Client: The target is an HPt domain-containing protein from Tessaracoccus, with this sequence: MSTVPVLDARVLGRLGDDLGDPVLLCTFVDRYADLLQSRIARVEHALAAHDLEDWHDAALSLRTSSAMAGAAALAELVSELQETVEENPLADVAWLCNDKLSSAILELKVLAEETNARLRAFVEGVTERTSRGQSPWSPA

The starting minibinder is: SKEEAEEIKKKAVKIARRFGLDNLFEQVEELVEEKMEKAKDPDEIKYVLVDVLAELPDLAVSVENQ

Here is the predicted structure of the unmutated complex.
């Protein structure tokens, strides 16, 4: 059971401060969201193909991009999957039939959908608060 | 301009450090220079930092594989 938030808006708030423009922050979030499904598909494909090198690249890319976008739960789940994979070499064909791996992949897909929903809501909120002259990324 | 590029590099390095990507600083600065050289107007300059940040995950993969 995860104790980290699906979306840590504080991460995005700090990024927004650095960018200095709510349009730029929303652009960054949209780019992350646009690539998320393909990054997850790459992870799943690498595991199915038993391609350890591509798995490492895909997992690192997904984890790093998620951390930067404030998708804390997704980044944590990828880290947990990395630990599982490193304990069970991909050469073991039964590895993909492991209930823990299958559950983790399913959980990644479900969490990605929730993450995208939270990111879309965040972008909508930033747009609305900006048009009213309020702080773009502070919900209170 | 050169002042804009240096400010963007400073921000990009600061953000990279925040996410534990300290080993990328040189590559980040090079990426900023490349994008600034290609930027033709103020709108493109405005998006340089966003573009750099969006590419950081793939840059991290490249460096780790070296």
């Amino acid at each position: 059971m995860s104790t980290v938030p699906v979306l840590d808006a504080r991460v995005l708030g700090r990024l927004g401060d650095d960018l200095g423009d709510p349009v730029l922050l929303c652009t960054f979030v949209d780019r992350y969201a646009d690539l998320l499904q393909s990054r997850i598909a790459r992870v799943e494909h690498a595991l199915a193909a038993h391609d350890l090198e591509d798995w490492h690249d895909a997992a690192l890319s997904l984890r790093t991009s998620s951390a930067m976008a404030g998708a804390a739960a997704l980044a944590e789940l990828v880290s947990e999957l990395q630990e599982t994979v490193e304990e069970n070499p991909l050469a073991d064909v039964a590895w993909l039939c492991n209930d823990k791996l299958s559950s983790a992949i399913l959980e990644l897909k479900v969490l990605a959908e929730e993450t995208n929903a939270r990111l879309r809501a965040f972008v909508e909120g930033v747009t609305e608060r900006t048009s009213r002259g309020q702080s773009p990324w502070s919900p209170a | 301009s050169k002042e804009e590029a240096e400010e963007i590099k400073k921000k990009a390095v600061k953000i990279a450090r925040r996410f534990g990507l300290d080993n990328l600083f040189e590559q980040v600065e090079e990426l900023v220079e490349e994008k600034m050289e290609k930027a033709k107007d103020p709108d493109e300059i405005k998006y340089v930092l966003v573009d750099v940040l969006a590419e950081l995950p793939d840059l991290a993969v490249s460096v780790e594989n070296q």

Consultant: The structures and outcomes discussed here are computed predictions, plausible but unverified by measurement.

Client: Binder K46, in helix 3, only grazes target D21 and L24. How does K46Y change predicted affinity?

Consultant: It probably leaves it unchanged. The tyrosine lies against both residues and hydrogen-bonds to D21, but binder K11 loses a hydrogen bond to the backbone of target D18. Gains and losses may cancel, and the starting design remains the baseline.

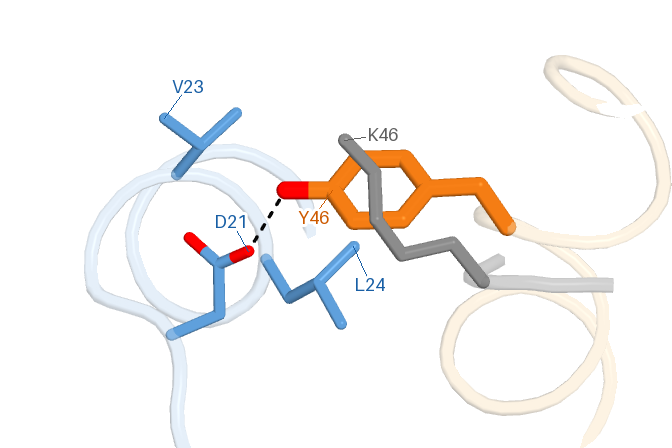
K46Y beside target D21, V23 and L24, with the old side chain gray, the new one orange and target residues blue. These views use one predicted model apiece and draw its polar contacts as dashes; a bond that most other predictions lack is treated as absent in the text.

Client: Binder E64, late in helix 3, rests against target L60. Is E64D predicted to improve on the baseline?

Consultant: No, it is roughly equal and is not kept. Aspartate retains the charge and still reaches L60, so the extra length of glutamate seems unnecessary.

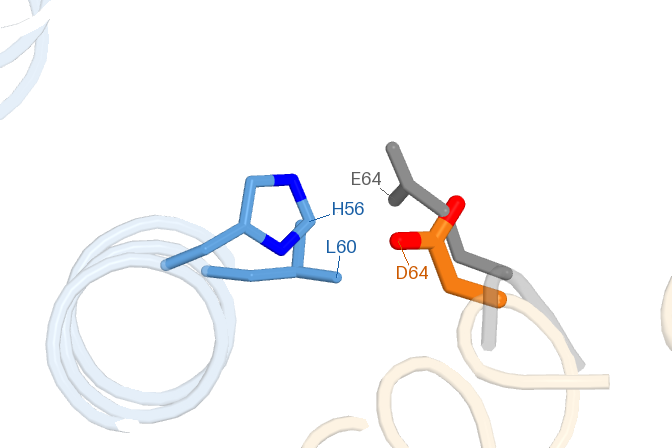
E64D with target H56 and L60.

Client: Binder F19, in helix 1, nestles against target V11, A67 and M68. Which way is binding expected to move with F19E?

Consultant: Downward, so we keep F19. Glutamate holds on to M68 alone, and binder I15 loses target L15. A charged group is probably a poor substitute for a ring covering this nonpolar patch.

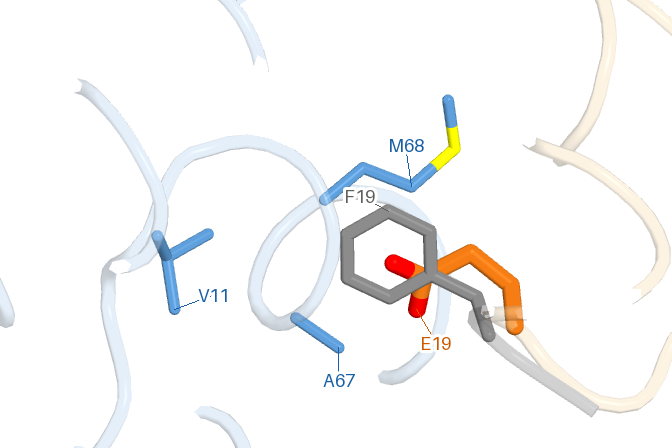
F19E with target V11, A67 and M68.

Client: Binder L49, in helix 3, touches target L19. Does L49K reduce predicted affinity?

Consultant: No, it seems steady, and the baseline stands. Lysine still lies along L19 and adds a hydrogen bond to its backbone. Its carbon chain may stand in for leucine while the charged tip finds a polar partner.

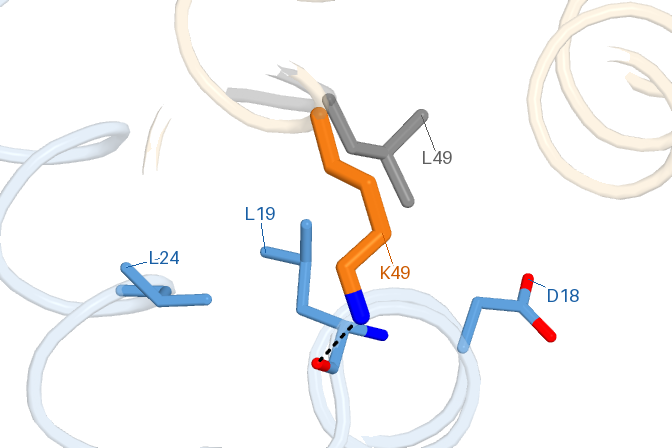
L49K with target D18, L19 and L24.

Client: Binder L53, a turn further along, contacts target F28 and M68. What does L53Q do to modelled affinity?

Consultant: It probably lowers it, so leucine stays. Glutamine keeps F28 but loses M68. Spanning these hydrophobic residues likely calls for a nonpolar side chain, since an amide is costly to bury without hydrogen-bond partners.

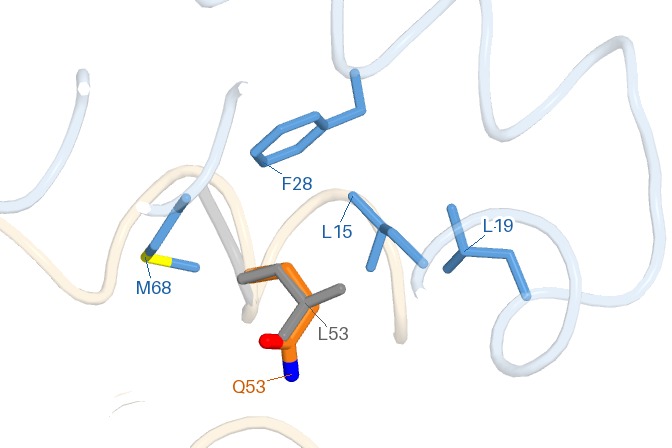
L53Q with target L15, L19, F28 and M68.

Client: Binder L56, also in helix 3, leans on target M68. Is L56Q a predicted improvement?

Consultant: No, it is a step backward and is dropped. Glutamine has no lasting contact with the target, and the salt bridge from binder K14 to target D18 disappears. Binder A54 gains contacts, apparently too little to make up for weaker nonpolar cover over M68.

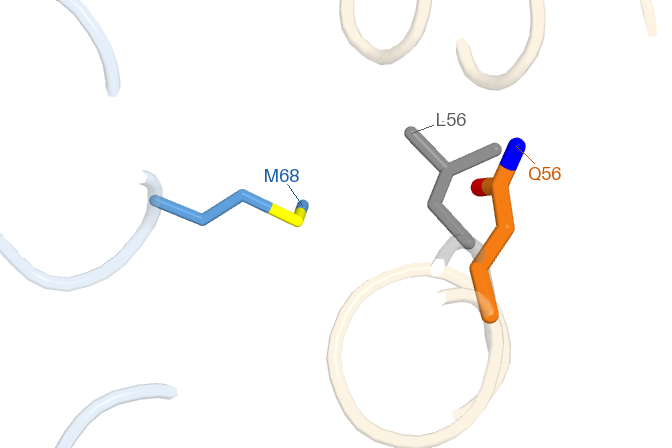
L56Q with target M68.

Client: Back to binder F19, against target V11, A67 and M68. In which direction does F19Y shift predicted binding?

Consultant: Downward, and F19 stays. Tyrosine keeps A67 and M68 but loses V11, and binder I15 again parts from target L15. Both glutamate and tyrosine bring oxygen to this patch, which suggests that it prefers a wholly nonpolar side chain.

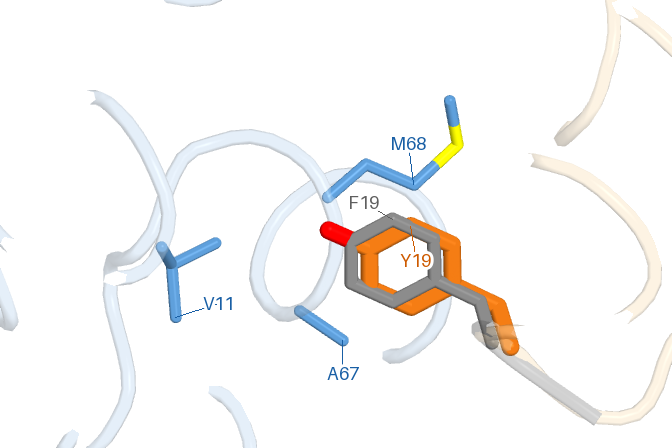
F19Y with target V11, A67 and M68.

Client: Binder N23, in helix 2, makes no consistent contact with the target. Is N23K expected to reduce affinity?

Consultant: No, it seems steady. Lysine does not engage the target either, so its charge probably has little to act on. The baseline is unchanged.

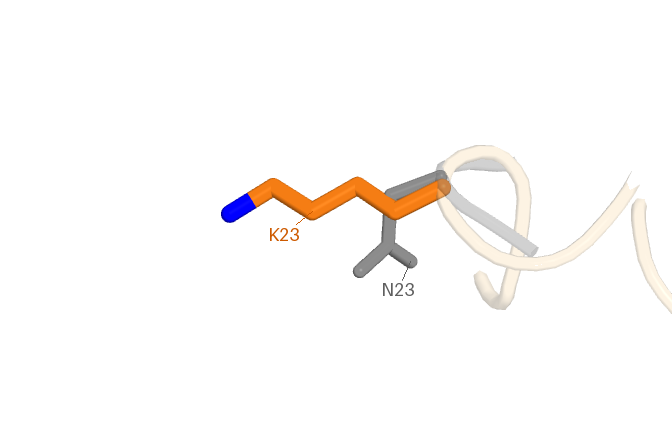
N23K, with no target residue near enough to show.

Client: The next variant combines F19L, Y47F, D51P and L56E. Binder F19 touches target V11, A67 and M68; Y47 touches target L24 and T27; D51 forms a salt bridge with target R31; and L56 meets target M68. How does predicted affinity change?

Consultant: It probably falls sharply, and the variant is discarded. No reliable bound arrangement emerges, so the new contacts are unknown. Proline could disrupt helix 3, and glutamate puts charge beside target M68, but no single edit can be blamed.

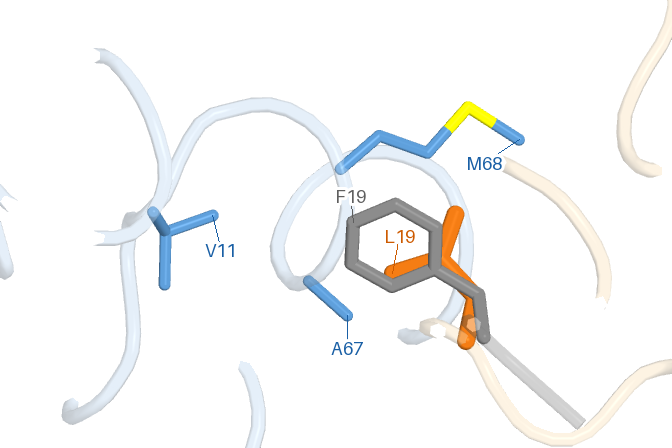
F19L, one of this variant's edits, with target V11, A67 and M68.

Client: Now take K38E, L49I, D51E and A54L. Binder K38, in helix 2, does not engage the target. In helix 3, L49 touches target L19, D51 pairs with target R31, and A54 just brushes target F28, R31 and R39. Is this predicted to beat the baseline?

Consultant: Yes, it is an improvement, and all four edits enter the new baseline. Binder L54 now sits against target F28 and R31, while I49 and E51 keep their predecessors' partners and E38 stays out of contact. Leucine plausibly fills space that alanine leaves open, though its share of the gain is not isolated. Elsewhere, binder E64 slips off target L60.

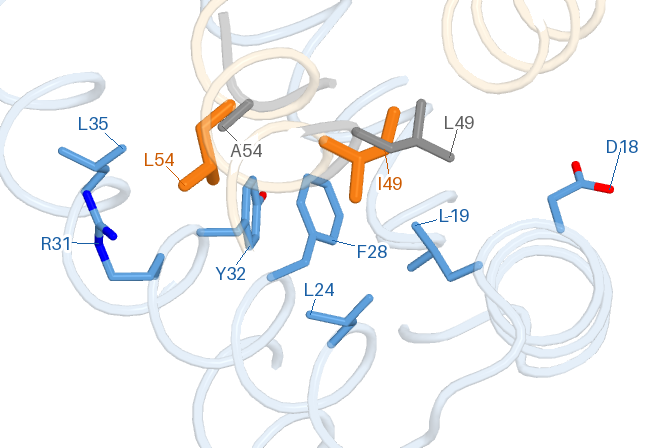
A54L and L49I with nearby target residues, including L19, F28 and R31.

Client: Binder E4, near the start of helix 1, has no regular partner on the target. Which way does predicted binding go with E4L?

Consultant: Upward, so E4L joins the baseline. The leucine makes no lasting target contact either, although binder E64 regains target L60 far away. The contacts offer no clear explanation for the gain.

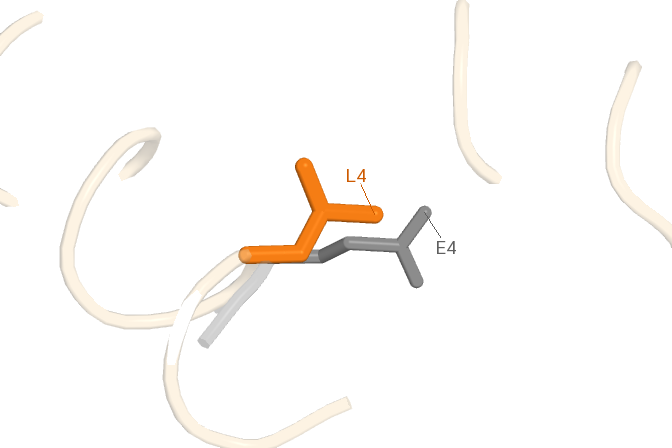
E4L, with no target residue close enough to appear.

Client: Consider V50T, L53F, L56T and D58E, all in helix 3. Binder V50 touches target L24, T27 and F28; L53 touches target F28 and M68; L56 meets target M68; and D58 has a salt bridge to target R39 and a hydrogen bond to target S61. Do these edits reduce predicted affinity?

Consultant: Yes, it seems to drop steeply, so none is kept. The binder shifts on the target. Its T50 now meets target F28 and R31, F53 retains only target M68, and T56 and E58 lose their partners. Weakening hydrophobic and polar anchors together is a likely cause, though their effects cannot be separated.

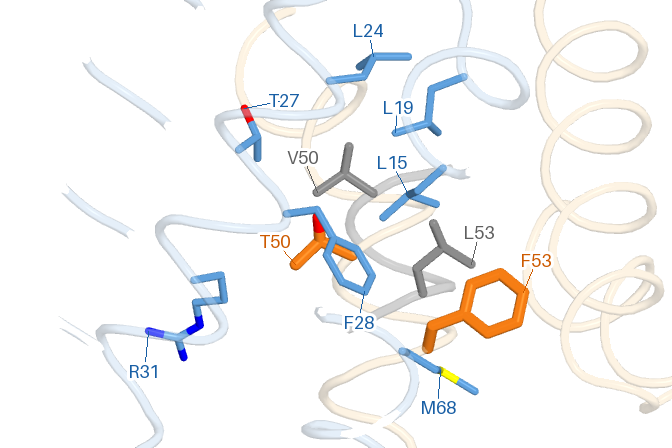
V50T and L53F with surrounding target residues, including L24, F28, R31 and M68.

Client: Binder E6, in helix 1, forms no persistent target contact. How does E6Q affect computed affinity?

Consultant: It probably leaves it unchanged, and the baseline holds. Glutamine also stays clear of the target, so this charge seems dispensable. A new contact between binder E64 and target H56 brings no evident benefit.

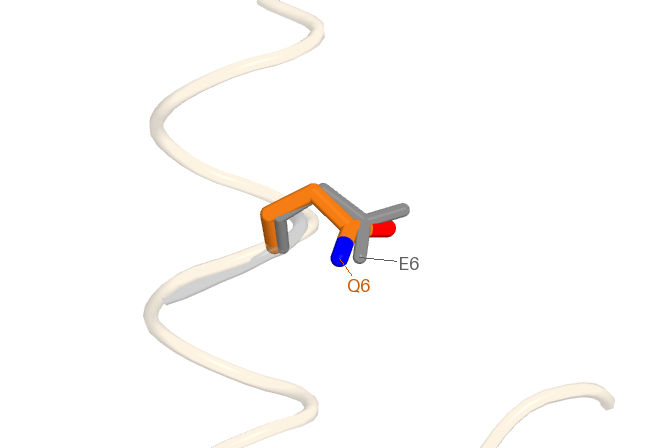
E6Q, with no target residue in drawing range.

Client: Next come K11S, K14R, E51Y and E64Q. Binder K11 and K14, in helix 1, both touch target D18, with K14 forming a salt bridge. Binder E51 pairs with target R31, and E64 rests on target L60. Is an improvement predicted?

Consultant: No, it is roughly equal and is not adopted. Binder S11 only skims target D18, R14 preserves that salt bridge, Y51 gives up target R31, and Q64 hydrogen-bonds to target H56. The R31 salt bridge may be expendable, unless the other edits offset its loss.

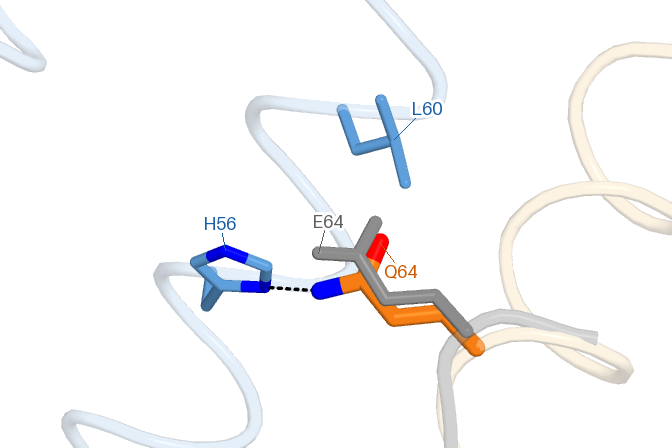
E64Q with target H56 and L60.

Client: What about L21I, V50W, L54I and A60W? Binder L21, in a loop, grazes target T64. In helix 3, V50 contacts target L24, T27 and F28; L54 contacts target F28 and R31; and A60 brushes target L60. Which direction is predicted?

Consultant: Steeply downward, so the baseline stays. Binder W50 trades target L24 for R31, W60 reaches target L60, I54 keeps the same partners, and I21 is out of contact. Binder K46 also loses target L24 and its baseline salt bridge to target D21. The bulky tryptophans may stop helix 3 from seating well, but neither is tested alone.

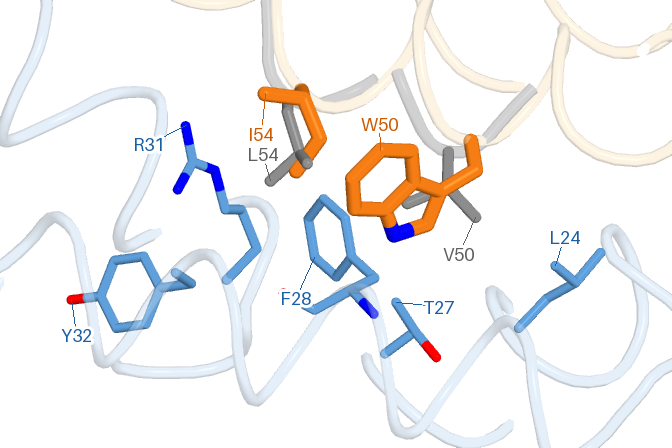
V50W and L54I with target L24, T27, F28, R31 and Y32.

Client: Binder E37, in helix 2, has no stable contact with the target. Does E37A lower expected affinity?

Consultant: No, it seems steady, and the edit is not kept. Alanine makes no contact either, which fits a position with little role in binding.

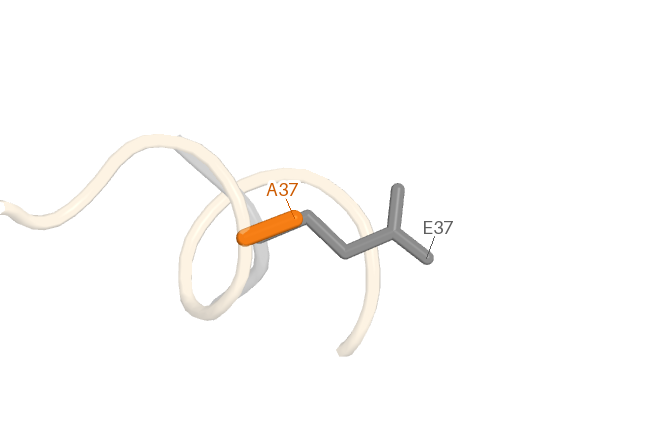
E37A, with no target residue close by to display.

Client: Which design comes out best overall?

Consultant: The one carrying E4L, K38E, L49I, D51E and A54L. It is predicted to bind better than the starting design, with a confidently modelled interface. Its sequence is: SKELAEEIKKKAVKIARRFGLDNLFEQVEELVEEKMEEAKDPDEIKYVIVEVLLELPDLAVSVENQ

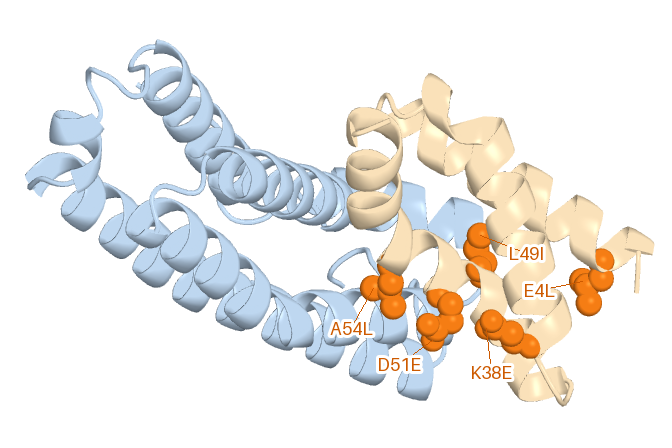
The final complex, with the target pale blue, the binder pale orange and side chains that differ from the start as orange spheres.

Client: So what does this target want from a binder?

Consultant: The predictions favor nonpolar cover over target M68 and F28, supplied mainly by helix 3 with help from helix 1. The clearest evidence supports phenylalanine at binder position 19 and leucines at 53 and 56. They also favor a compact valine at 50 and leucine at 54, though that evidence comes from combined edits.

Around this core, the best model pairs positive binder residues K14 and R18 with target D18, and binder K46 with target D21. Binder E51 meets target R31, and binder D58 meets target R39 and S61. Binder I15, Y47, P57, V61 and N65 extend the interface but are not tested individually. Binder positions 46, 49 and 64 accept some variation, and leucine at 4 is favored for unclear reasons.

The predictions argue against polar or charged side chains at binder positions 19, 53 and 56, even tyrosine at 19. More tentatively, they discourage proline at 51 and tryptophans at 50 and 60.